User: The target is a DUF4251 domain-containing protein from the Chryseobacterium group.

Target sequence: MKQYLILFLFVGSFCFAQEKEIVKILNNELKNELKNQFTYPHFDGDTVTLTKEFSIDKNKILSVEIKKQNGFRLYTERQEVHLSKISSIGKDINIILNSDGGDVQIKSKSVDKDNNQQTRSTNSETFFTYLHFNNNEHIGNNLVKAFAKAGYVVKKVYWYD

Starting minibinder: GELTVENIRAKIREYHEENATDDEEKEEIKEVLRSIFFAAQGLLFNGIDDAEEGRKAAKEVIRKQLPKVKSPKFKAFLEELLKQ

Modelled complex:
């Protein structure tokens, strides 16, 4: 009895550690991109900050919060998706996690220069990672492997820089 | 139904997966997709989440890109999208 309980605890810790690898890849890469965003050749003038890093909670919900700012204009966004609802990883200007069932919950807020606010809540087929630097297909490959090790089969699809 | 930004971009990706075979056409597709993405992000940043405004912006991007598209097949595809 005691030996099997110890084994189950080790197996549980291994599975939890594998899920942490997914967010480690995402967070390390996004923090690197955001640190270098002002010198990236395709910087569009919108400053992006990570207000709540990628995380996976007890219910296996992947989430992230970001802020975009340009002068007085402000946009904030929270995205949430259950890991089991992610079907593929691709790149369409940004690395995206596709949810064929449209299970990505997005809550956002926009504030314009006159302090007019617009709040939005929607479901989407696309979880945006904000990873958009060119020549990053190896990140997609590493993510597919991390998902597979955590028990989630996720296809890698199109890759448009 | 009326095309959305997401539908327009998805149809362009489908075209690429089914038809595009050379590097020049791939770069034309990438540029159109990229231009639509930034136009849509601009609307979202300004709090405009109206589907009709998104569709209009995406179609305007396509109209501006058409003269730059050299692939006759891709150009014809984009012209058909504009009719929808």

Advisor: All structures and effects on binding here are computed predictions, not measurements.

User: Does R9I+F45Y+N46A damage the interface?

Advisor: Yes, binding is predicted to suffer, so the starting design stays. In the binder's first helix, Arg9 forms a salt bridge with target Asp92. In its second, Phe45 rests against target Asp46, Lys68, Arg73 and Tyr75, and Asn46 hydrogen-bonds to Arg73. Isoleucine and alanine cannot make those polar links, but the mutant has no reliable placement and no single replacement can be blamed.

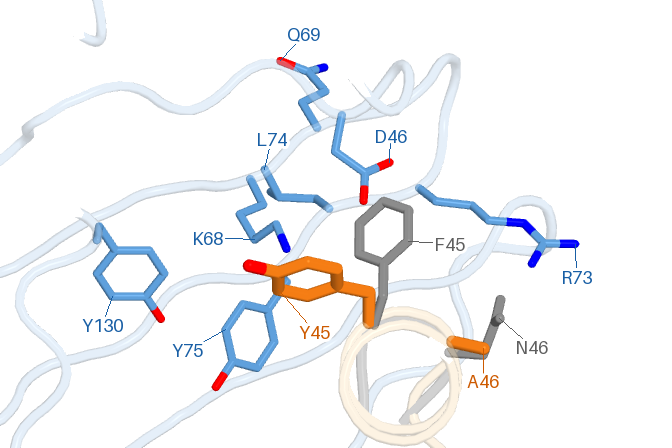
F45Y+N46A overlaid on the earlier pose near target Asp46, Lys68, Arg73 and Tyr75, with old side chains gray, new ones orange and target residues blue. Each close-up shows one of several predicted models, with close polar atoms joined by dashes; the text counts only contacts that most of the models share.

User: How does R34H change binding?

Advisor: It probably erodes predicted binding and is set aside. Arg34, in the binder's second helix, lies against target Ile93. The shorter histidine may cover it less well here, though the mutant's position is too uncertain to tell.

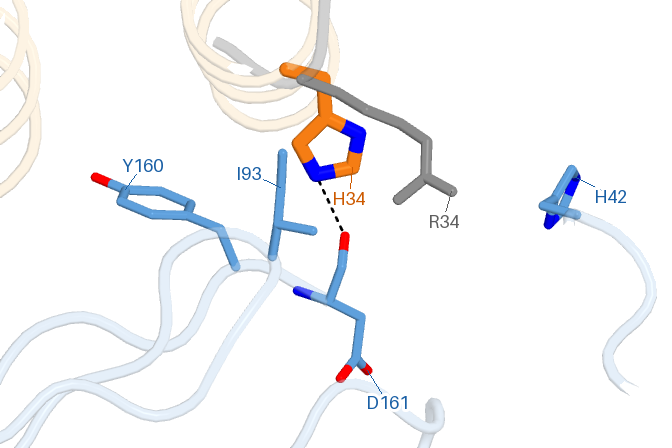
R34H with target His42, Ile93, Tyr160 and Asp161.

User: Is H16M+K30D+Q41Y tolerated without loss of affinity?

Advisor: No, predicted affinity falls, and the starting design stays. Binder His16 touches and hydrogen-bonds to target Tyr160, Lys30 bonds to the backbone of target Asp161, and Gln41 only grazes target Lys68. No dependable pose emerges. Methionine and aspartate plausibly forfeit those bonds near the end of the target's chain.

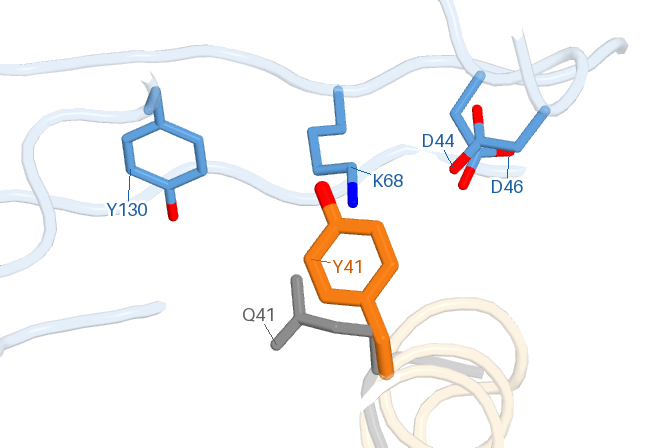
Q41Y overlaid on the earlier pose near target Asp44, Asp46, Lys68 and Tyr130.

User: Does the F37S mutant retain less affinity than the best design so far?

Advisor: Yes, it is predicted to retain less and is dropped. Phe37, in the binder's second helix, covers target Ile93 and Phe128. The mutant cannot be placed with confidence, and serine is probably too small and polar for this hydrophobic patch.

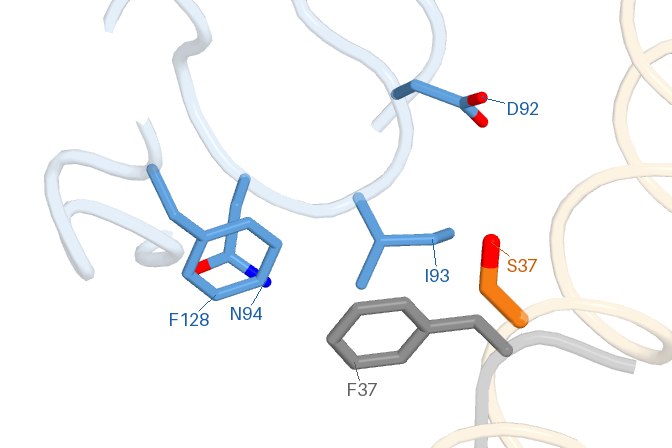
F37S with target Asp92, Ile93, Asn94 and Phe128.

User: Does E14R harm the interface?

Advisor: No, predicted binding benefits greatly, making this the best design so far. Glu14, in the binder's first helix, has no stable partner, whereas Arg14 forms a salt bridge with target Asp100. A positive charge likely suits this acidic spot. Binder Arg13 also gains contact with target Ile96 and a hydrogen bond to Thr126, although binder Phe37, Leu44 and Phe45 lose touch with target Phe128, Tyr75 and Asp46, respectively.

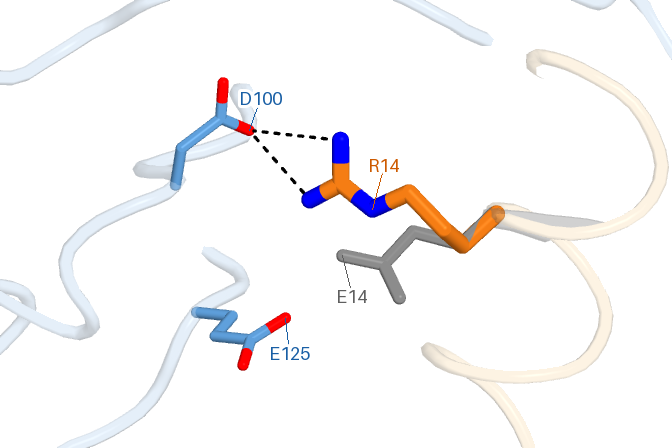
E14R with target Asp100 and Glu125, the old binder overlaid on the new pose.

User: With Arg14 in place, what does R34H+Q41K+L44D do to binding?

Advisor: It boosts predicted binding, and all three replacements are carried forward. Along the binder's second helix, His34 keeps target Ile93 and adds Tyr160. Lys41 trades a glancing contact with target Lys68 for salt bridges to target Asp44 and Asp46. The binder's Asp44, replacing an idle leucine, pairs with target Arg73 and hydrogen-bonds to Asn70, despite sitting near the like-charged Asp46. Charge matching may explain the gain, but no replacement is isolated. R34H alone looked unfavorable in the starting design, so context may matter.

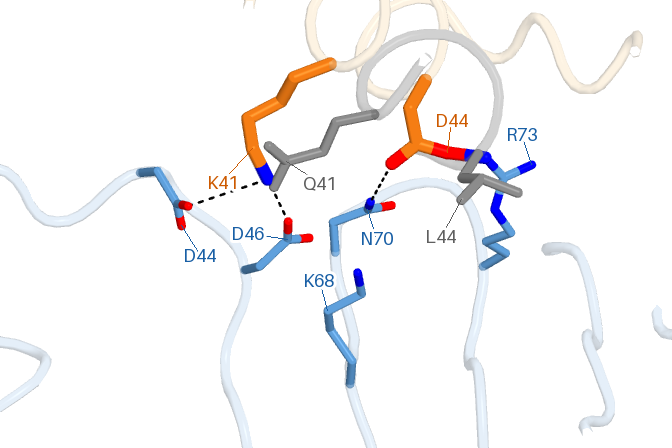
Q41K+L44D with target Asp44, Asp46, Lys68, Asn70 and Arg73.

User: Is D23E tolerated?

Advisor: Yes, with predicted affinity about unchanged, so it is not adopted. At this position in the binder's second helix, neither acidic side chain consistently reaches the target.

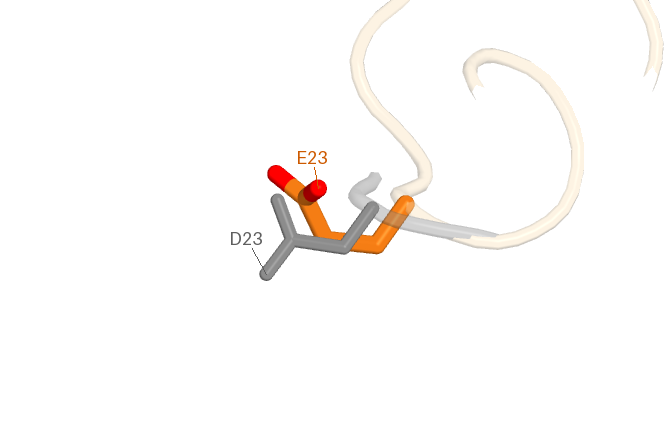
D23E, with no target residue close enough to draw.

User: Does E6Q+R13Q+K30L retain less affinity than the best design so far?

Advisor: Yes, far less by prediction, and it is discarded. Binder Glu6 touches target Phe128, while Lys30 meets target Tyr160 and the Asp161 backbone. Binder Arg13 pairs with target Asp92, hydrogen-bonds to Thr126 and lies against Ile96 and Tyr158. The mutant has no trustworthy pose. Losing Arg13's charge is a plausible cause, though the other replacements may contribute.

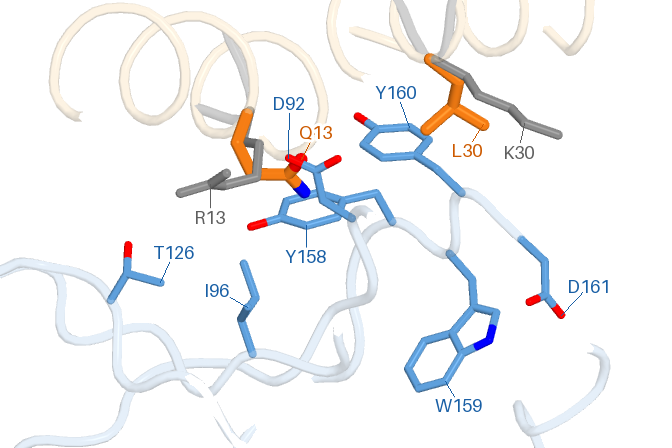
R13Q+K30L overlaid on the earlier pose near target Asp92, Thr126, Tyr158, Tyr160 and Asp161.

User: Does R13N damage the interface?

Advisor: Yes, predicted binding suffers badly, and the best design so far stands. This replacement alone leaves the binder without a reliable placement. Short, neutral asparagine presumably cannot match arginine's combination of a charged tip for target Asp92 and a long stem for Ile96 and Tyr158.

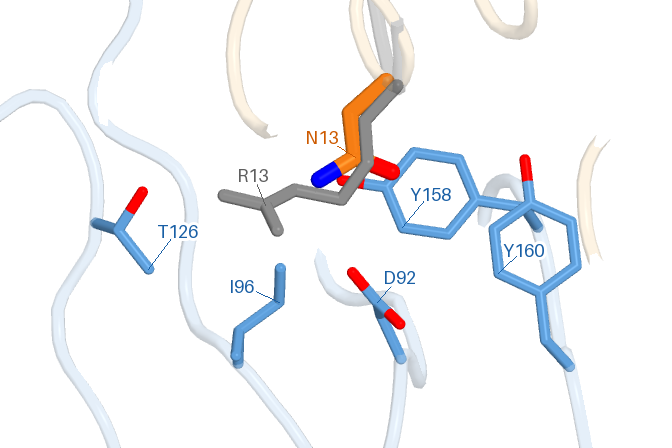
R13N overlaid on the earlier pose near target Asp92, Ile96, Thr126 and Tyr158.

User: How does R13W+R14N+D49E change binding?

Advisor: It sharply erodes predicted binding and is not kept. Besides Arg13's links, it puts at stake the salt bridges from binder Arg14, now paired with target Glu125, and from the binder's loop residue Asp49 to target Arg73. The new pose is uncertain. Glutamate preserves its charge, so the lost arginines are the likelier cause, with tryptophan offering bulk but no charge.

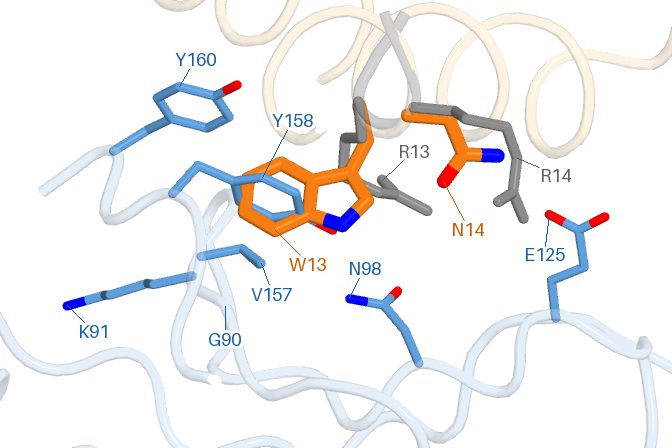
R13W+R14N overlaid on the earlier pose near target Asn98, Glu125, Tyr158 and Tyr160.

User: Is R9D+I29F+F45L tolerated without loss of affinity?

Advisor: No, a large loss is predicted, so it is left behind. Binder Arg9 pairs with target Asp92, Ile29 touches target Tyr160, and Phe45 covers target Asp44, Gly45, Asp46 and Asn70. No credible pose is found. Aspartate at position 9 could repel Asp92, but the two changes in hydrophobic shape may also matter.

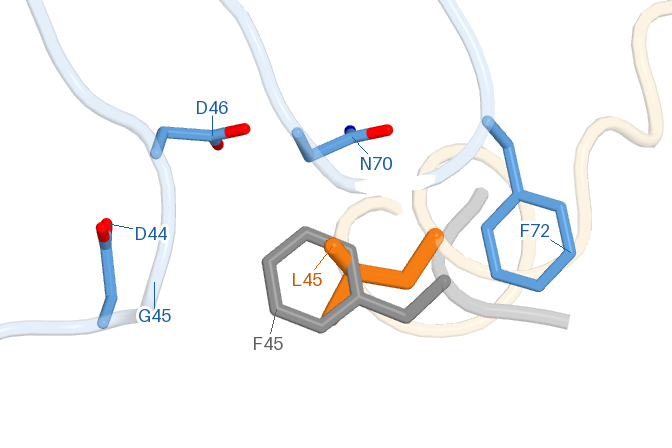
F45L overlaid on the earlier pose near target Asp44, Gly45, Asp46 and Asn70.

User: Does I48F retain less affinity than the best design so far?

Advisor: No, it is predicted to retain about the same and is not taken up. Ile48, in a binder loop, only brushes target Arg73. Phe48 spreads across target Tyr75, Ser108 to Ser110 and Gln118 to Arg120, while binder Asp44 loses its hydrogen bond to target Asn70. That loss may offset the gain; broader contact need not mean a better design.

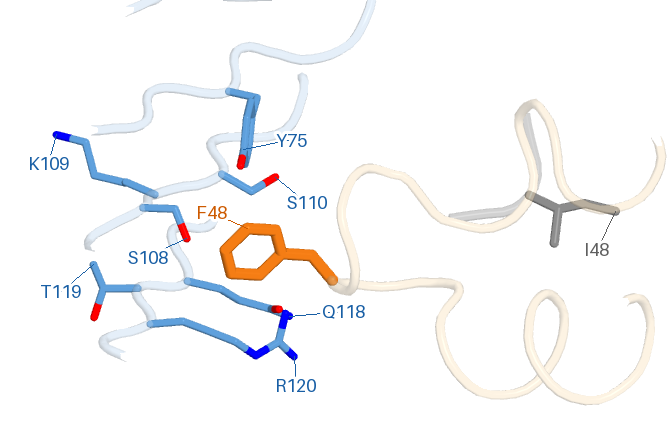
I48F with target Tyr75, Ser110, Gln118 and Arg120, the old binder overlaid on the new pose.

User: Does R9K+F37M+K41S hurt the interface?

Advisor: Yes, binding is expected to suffer greatly, and the mutant is dropped. Binder Lys9 still pairs with target Asp92 and Met37 still touches target Ile93, but Ser41 loses lysine's salt bridges to target Asp44 and Asp46. Binder Phe38, Asp44 and Phe45 also lose contact with target Ile93, Asn70 and Asp44, respectively. Removing Lys41 may loosen this whole region, though it is not tested alone.

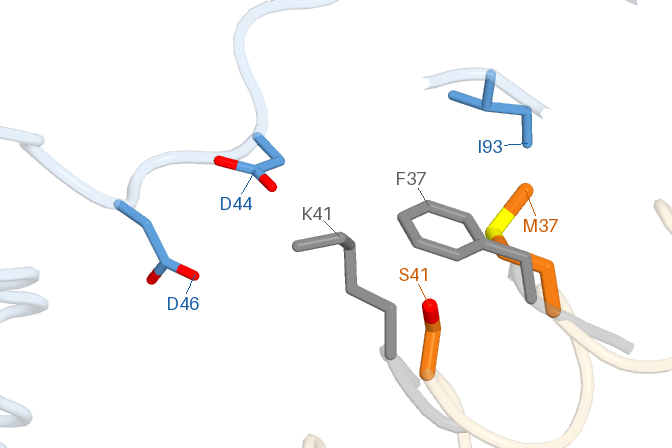
F37M+K41S with target Asp44, Asp46 and Ile93.

User: What does R14Y+E17M+H34M do to binding?

Advisor: It severely erodes predicted binding and is not kept. The binder shifts to a different pose. Its Tyr14 and Met17 have no lasting partners, whereas Arg14 pairs with target Glu125 and Glu17 touches target Val157 and Tyr158. Binder Met34 keeps target Ile93 but exchanges Tyr160 for Phe128. The first helix seems to lose an anchor, consistent with the earlier gain from Arg14.

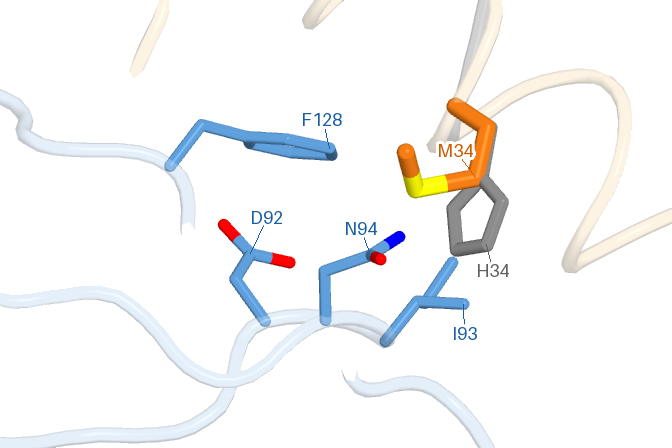
H34M with target Asp92, Ile93 and Phe128, the old binder overlaid on the new pose.

User: Is E2G+F37H+A51D tolerated?

Advisor: Yes, predicted affinity even improves, making it the best design so far. Binder position 2 stays clear of the target, and His37 keeps phenylalanine's contact with target Ile93, although binder Phe38 loses its own. In the binder's third helix, Asp51 replaces an unengaged alanine and forms a salt bridge with target Arg120. That pair is the likeliest benefit, though its effect is not isolated.

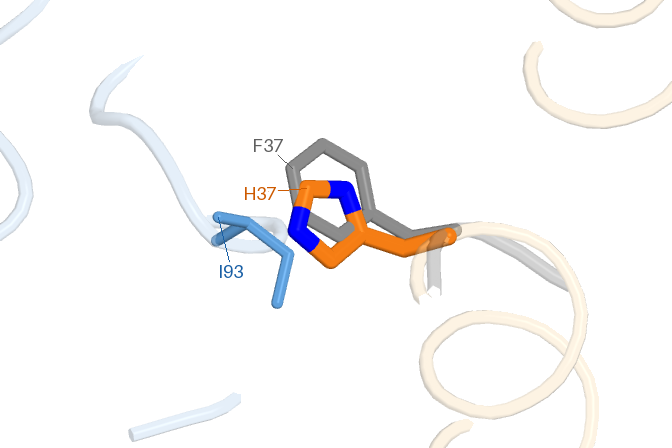
F37H with target Ile93.

User: Which design is best overall?

Advisor: The one carrying E2G+E14R+R34H+F37H+Q41K+L44D+A51D, which has a confidently modelled interface and is predicted to bind far better than the start.

Final sequence: GGLTVENIRAKIRRYHEENATDDEEKEEIKEVLHSIHFAAKGLDFNGIDDDEEGRKAAKEVIRKQLPKVKSPKFKAFLEELLKQ

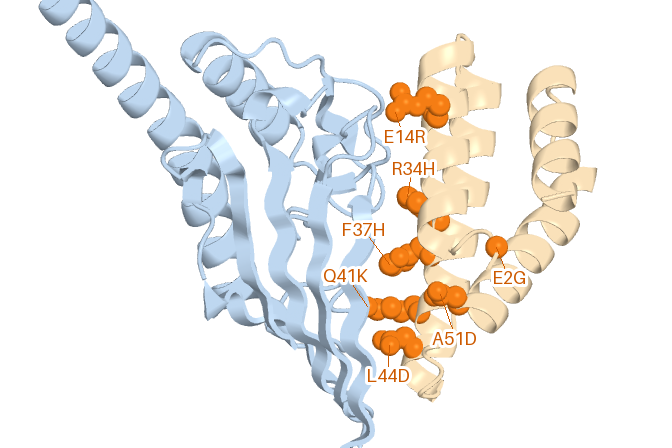
The final complex, with the target pale blue, the binder pale orange and side chains that differ from the start as orange spheres.

User: What does this target want from a binder?

Advisor: The predictions favor arginines on the binder's first helix: Arg9 and Arg13 facing target Asp92, and Arg14 facing Asp100 and Glu125. Single replacements support positions 13 and 14 most directly. Further along, they favor lysine at binder position 41 for target Asp44 and Asp46, and aspartates at 44, 49 and 51 for target Arg73 and Arg120, though that evidence comes from combined changes.

Around these charges, binder His16, Ile29, Lys30 and Leu33 surround target Tyr160, and Phe45 covers the target's Asp44 to Asp46 loop. Target Ile93 appears to want a sizeable side chain at binder position 37, such as phenylalanine or histidine, with His34 alongside.

The predictions argue against neutralizing or reversing the binder's paired positive charges, or shrinking position 37 to serine. Extra bulk at 48 and a longer acid at 23 bring no predicted gain.